User: How can a nanobody grip a site made mostly of loops, where greasy side chains sit among acids, serines and exposed backbone? The target is an acyl-CoA thioesterase from an unclassified Ignavibacteriota bacterium, possibly one domain of it.

Target: MIFNTRKHVKPPDLSPSGALMGGVLMEWIDEEASIFVICQLNNNKVVTKYMSEVEFVSPAFRGDIIEIGCELISLGRTSVTLKCLVRVKGTETVIVTIDKIVFVNMDGNGRSKPHGLTMEMLNERSNQQ

Starting nanobody: QVQLVESGGGLVQAGGSLRLSCAASGFTFSNYVEHWYRQAPGKEREWVAAINSRTGKTHYADSVKGRFTISRDNAKNTVYLQMNSLKPEDTAVYYCNVLEFYDKTDFNPYWGQGTQVTVSA

A model of the two together, with the target as the first chain:
Amino acid sequence: MIFNTRKHVKPPDLSPSGALMGGVLMEWIDEEASIFVICQLNNNKVVTKYMSEVEFVSPAFRGDIIEIGCELISLGRTSVTLKCLVRVKGTETVIVTIDKIVFVNMDGNGRSKPHGLTMEMLNERSNQQ
Amino acid sequence: QVQLVESGGGLVQAGGSLRLSCAASGFTFSNYVEHWYRQAPGKEREWVAAINSRTGKTHYADSVKGRFTISRDNAKNTVYLQMNSLKPEDTAVYYCNVLEFYDKTDFNPYWGQGTQVTVSA
């Protein structure tokens, strides 16, 4: 699990209850996961196809710093599948888990295309992420 | 009204084991996440573990992963924390916490009064 993104929870990020709004958090997760995949593919034409098993475990509050982590779990011919974990920096309190986020490598014509990667190639790159 | 009562704390030597219990009453369990927290003297309260009441999915802080196991008994409405390979740094008051989520991140919290765990060298 690689934590490349940290977010400070600010007043505009809160729901009326004072906790980090779930929709804002989901946006941050998709952004970090997308960037993770774009960097692996060296291609900014990537679409999010599917998210599964989103679990809200604990709230986050104003002033918290959260970490968003991604881990590669599988490759298809045109797709990349990650899992994600969001936790509070320092305390490691789990905020949200997402079991699978699937991204598809795209051509310039709105069609999927093979990304040409193997798990071996990505494992060799993990030391640089 | 929801009430949470912790038990099972005590004094134990390093390397030993304890099992904490959190008995819940006065409630309807639906969309709950049950947690254990701990607080050592002079330190902030620290999250330890969570279990989802519907799915049984578990989560652990890195400091306890592999040593502690959270579980629940639905028939008894009780959450357990099995603590193995205890270390002096595990010394704390352990709190049971239940979060009832009524929307994604919106919740009602319930807390127990805590149980003392002391681990001697």

Expert: It has to cover the greasy parts without leaving buried polar groups unpaired. All structures and outcomes here are computed, not measured. Numbering is sequential along each chain, with no antibody scheme.

User: Binder P109, in CDR3, has no steady target contact. What does P109->M do?

Expert: It is predicted to stabilize the complex and becomes the baseline. M109 lies against target P59, and binder F107 picks up target A19. Methionine probably reaches a nonpolar patch that proline cannot.

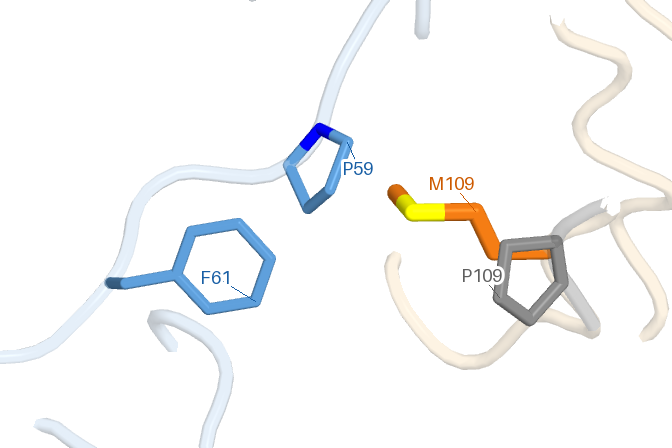
P109->M near target P59 and F61, with the old side chain gray, the new one orange and target residues blue. Each close-up shows one of several predicted models, with close polar atoms joined by dashes; the text follows the consensus of the predictions, so the two can differ.

User: Binder F101 only grazes target F56. What about F101->W?

Expert: It scores level with the baseline and is not kept. W101 packs against F56 and hydrogen-bonds to its backbone, yet this brings no evident gain.

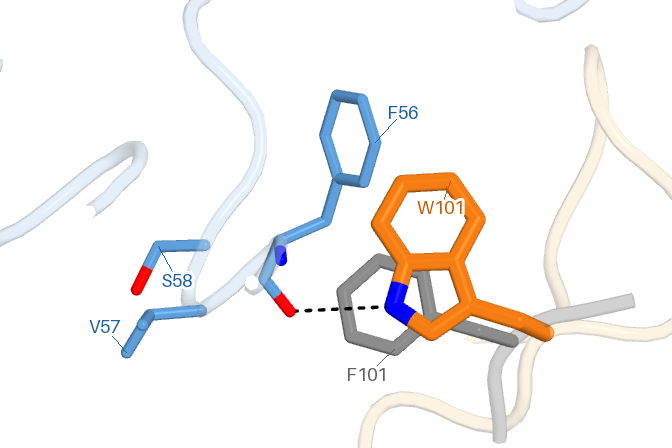
F101->W with target F56, V57 and S58.

User: In CDR3, L99 rests on target S58 and P59, while T105 brushes target S17 and D106 hydrogen-bonds to it. And L99->V + T105->D + D106->G?

Expert: This mutant scores above the baseline and replaces it. V99 keeps P59, and G106 has no lasting contact. D105 touches target S15 and hydrogen-bonds to S17 through its own backbone and to the backbone of target G22. Glycine may let the loop settle, but the three swaps cannot be separated.

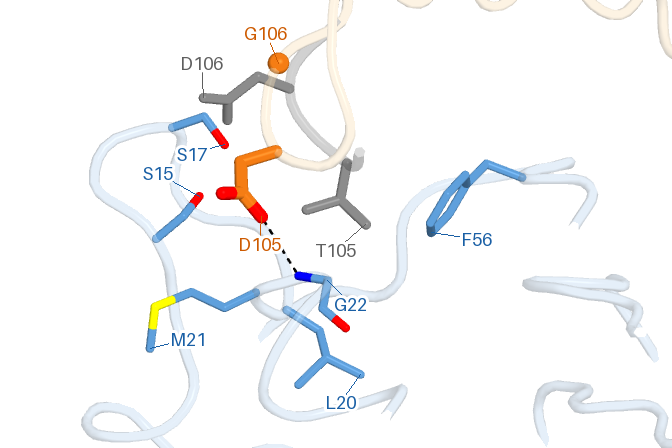
T105->D and D106->G with target S15, S17, L20, M21, G22 and F56.

User: H35, in CDR1, packs against target V57 and hydrogen-bonds to its backbone and to target S58. How does H35->F fare?

Expert: It is predicted to destabilize the complex severely, and no reliable binding arrangement emerges. Phenylalanine lacks histidine's ring nitrogens, so it probably leaves those polar partners unsatisfied.

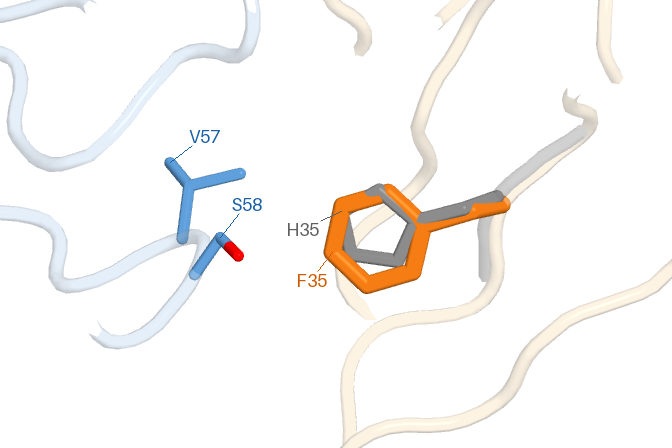
H35->F with target V57 and S58.

User: Binder F101 now touches target F56, V57 and S58, and binder D103 has no steady partner. What of F101->W + D103->S?

Expert: The pair is predicted to stabilize the complex and is the new baseline. W101 hydrogen-bonds to the F56 backbone and covers F56 through P59, while S103 stays off the target. Tryptophan alone made no difference earlier, so the gain could reflect the altered loop, the serine or both.

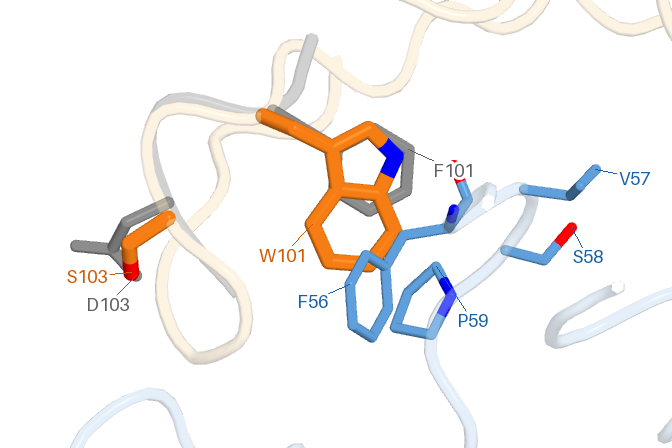
F101->W with target F56, V57, S58 and P59.

User: With binder W101 on that stretch and D105 on target S15, S17 and G22, what follows from W101->Y + D105->E?

Expert: It scores below the baseline. Y101 bonds to the target S58 backbone instead of F56 and loses P59. E105 reaches target M21 but gives up its bonds to S15 and G22. Either the smaller ring or the longer acid could be responsible.

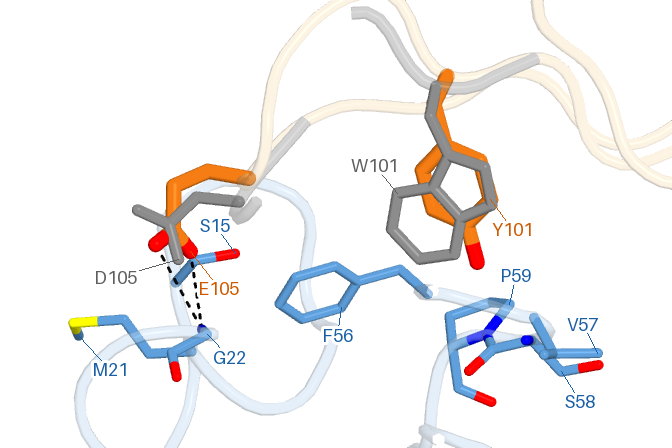
D105->E and W101->Y with target S15, M21, G22, F56, V57, S58 and P59.

User: Binder M109 sits against target P59 and F61. And M109->Y?

Expert: The swap is predicted to destabilize the complex. Y109 touches the same residues, so the contacts don't explain it. A flexible chain may simply fit better than a rigid ring.

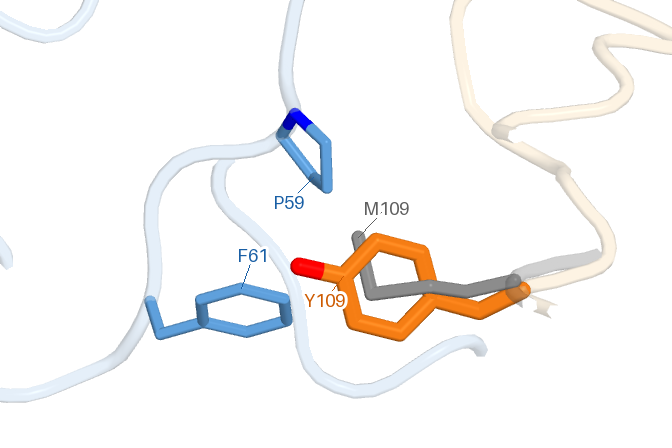
M109->Y with target P59 and F61.

User: A50, in CDR2, makes faint contact with target V57. What does A50->L change?

Expert: It ties with the baseline, which stays. L50 packs against target V57 and V94, and framework Y37 gains target T93, but binder N52 and H59 lose their hydrogen bonds to target E55. The gains and losses may cancel.

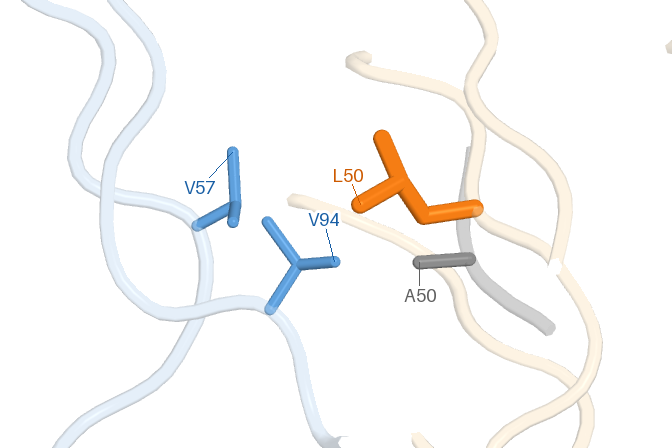
A50->L with target V57 and V94.

User: Binder D105 still engages target S15, S17 and G22. How about D105->W?

Expert: This one scores below the baseline. W105 keeps the S17 bond and leans on target M21, but loses S15 and G22. The ring is probably too bulky for this polar loop.

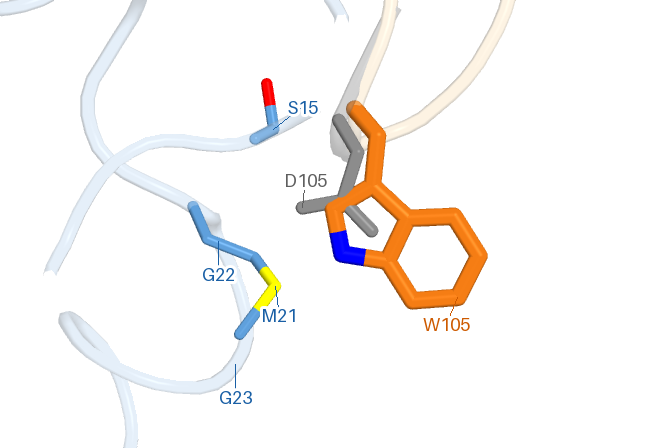
D105->W with target S15, M21, G22 and G23.

User: Binder Y102 has no stable contact, and K104 touches target G22 and F56. What about Y102->F + K104->P?

Expert: Predicted stability is essentially unchanged, so neither swap is kept. F102 remains unengaged and P104 retains F56, suggesting that the lysine's charge matters little.

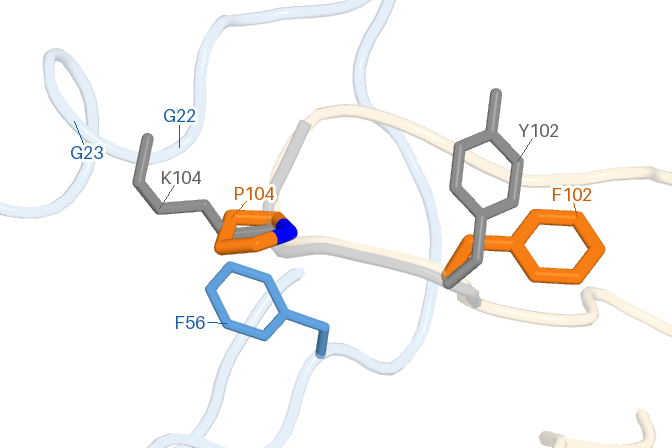
K104->P and Y102->F with target G22, G23 and F56.

User: N52, in CDR2, hydrogen-bonds to target E55, and D105 holds the target's S15 loop. And N52->K + D105->N?

Expert: Together they are predicted to destabilize the complex. K52 touches E55 with neither a hydrogen bond nor a salt bridge, while N105 keeps all of aspartate's contacts. That points toward position 52, though losing the charge at 105 could also matter.

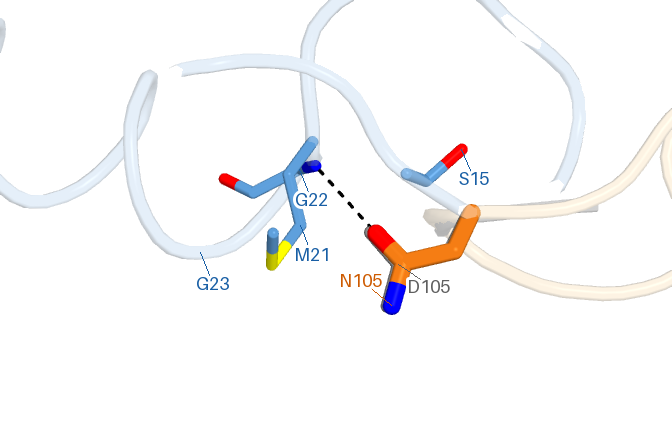
D105->N with target S15, M21, G22 and G23.

User: Binder V99 touches target P59, and K104 touches target G22 and F56. What does V99->L + K104->R do?

Expert: It scores far below the baseline. L99 adds target S58, R104 loses steady contact, and binder W101 loses V57, S58 and its bond to F56. Leucine may crowd the tryptophan, but arginine's part is unresolved.

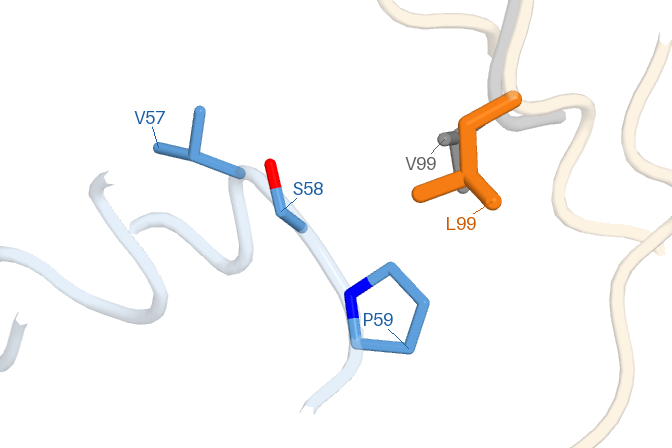
V99->L with target V57, S58 and P59.

User: Binder V99 and M109 share target P59, M109 also meets F61, and D105 holds the S15 loop. What about V99->I + D105->T + M109->P?

Expert: A large destabilization is predicted. I99 keeps P59, T105 retains only the S17 bond, and P109 leaves the target. Undoing the methionine's earlier gain probably contributes, though all three swaps may.

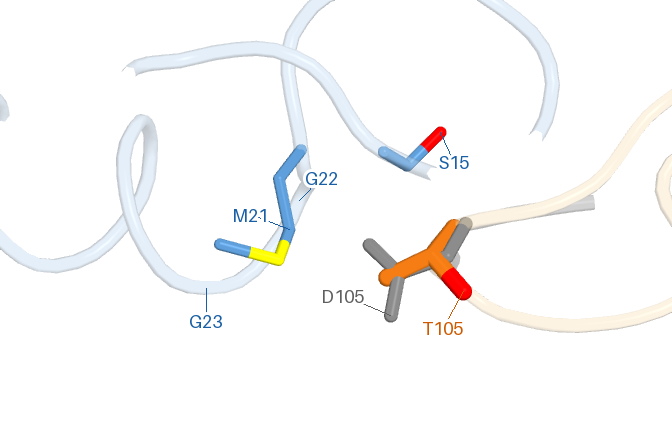
D105->T with target S15, M21, G22 and G23.

User: S53, in CDR2, has no steady partner, and K104 lies against target G22 and F56. How does S53->A + K104->P compare?

Expert: It scores about even, leaving the baseline in place. A53 stays unengaged and P104 again keeps F56, so both positions seem tolerant of these swaps.

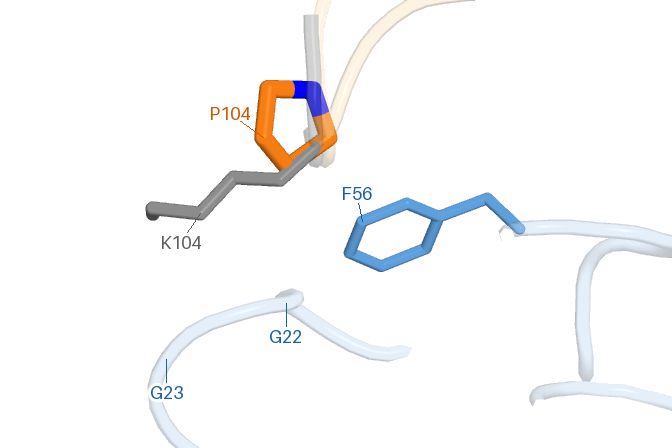
K104->P with target G22, G23 and F56.

User: H59, in CDR2, hydrogen-bonds to target E55 and packs against V57, V94 and T97, while binder V99 touches target P59. And H59->R + V99->I?

Expert: The mutant falls far below the baseline. R59 gains a salt bridge to E55 and a hydrogen bond to T97 but loses V57, and I99 keeps P59. The lost packing may matter, but isoleucine also appears in another steep drop, so neither swap can be singled out.

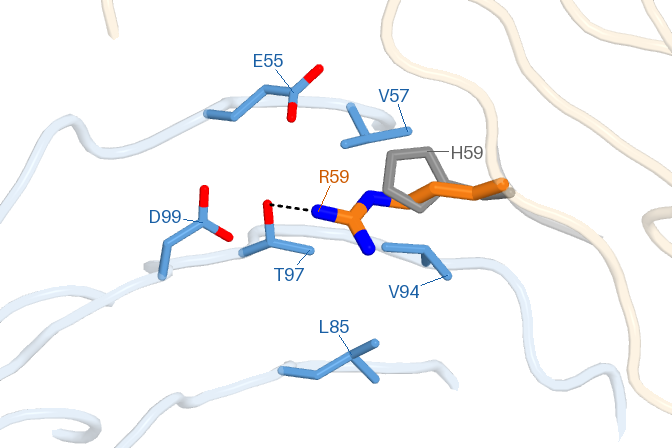
H59->R with target E55, V57, L85, V94, T97 and D99.

User: Which design is best overall?

Expert: The one carrying L99->V + F101->W + D103->S + T105->D + D106->G + P109->M. It scores far above the start, with moderate confidence in its predicted interface.

Final nanobody: QVQLVESGGGLVQAGGSLRLSCAASGFTFSNYVEHWYRQAPGKEREWVAAINSRTGKTHYADSVKGRFTISRDNAKNTVYLQMNSLKPEDTAVYYCNVVEWYSKDGFNMYWGQGTQVTVSA

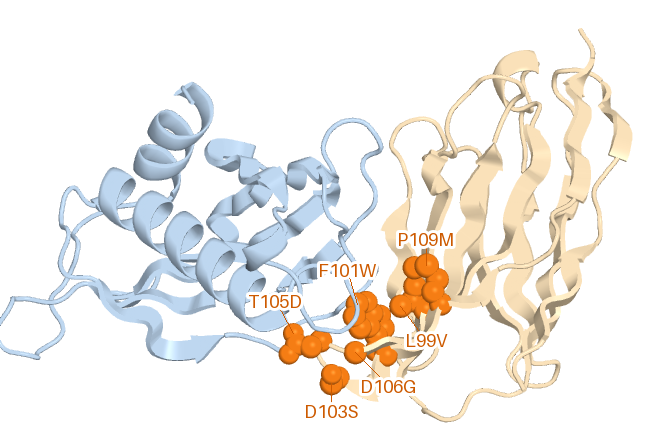
The whole final complex, with the target pale blue, the binder pale orange and side chains that differ from the start as orange spheres.

User: So what does this target want from a binder?

Expert: The predictions favor covering target E55 through F61 with groups that both pack and hydrogen-bond. Binder H35 and W101 pair with exposed backbone there, while nonpolar V99, F107 and flexible M109 gather around target P59. Binder N52, K57 and H59 supply polar partners for target E55, and framework W47 covers target E92 through V94. A short polar residue at binder 105, aspartate in the best design, suits the target's S15 loop.

They disfavor phenylalanine at binder 35, tyrosine or proline at 109, and tryptophan at 105. More tentatively, since these swaps come only in combinations, they argue against enlarging V99 or placing long positive side chains at 52 and 59.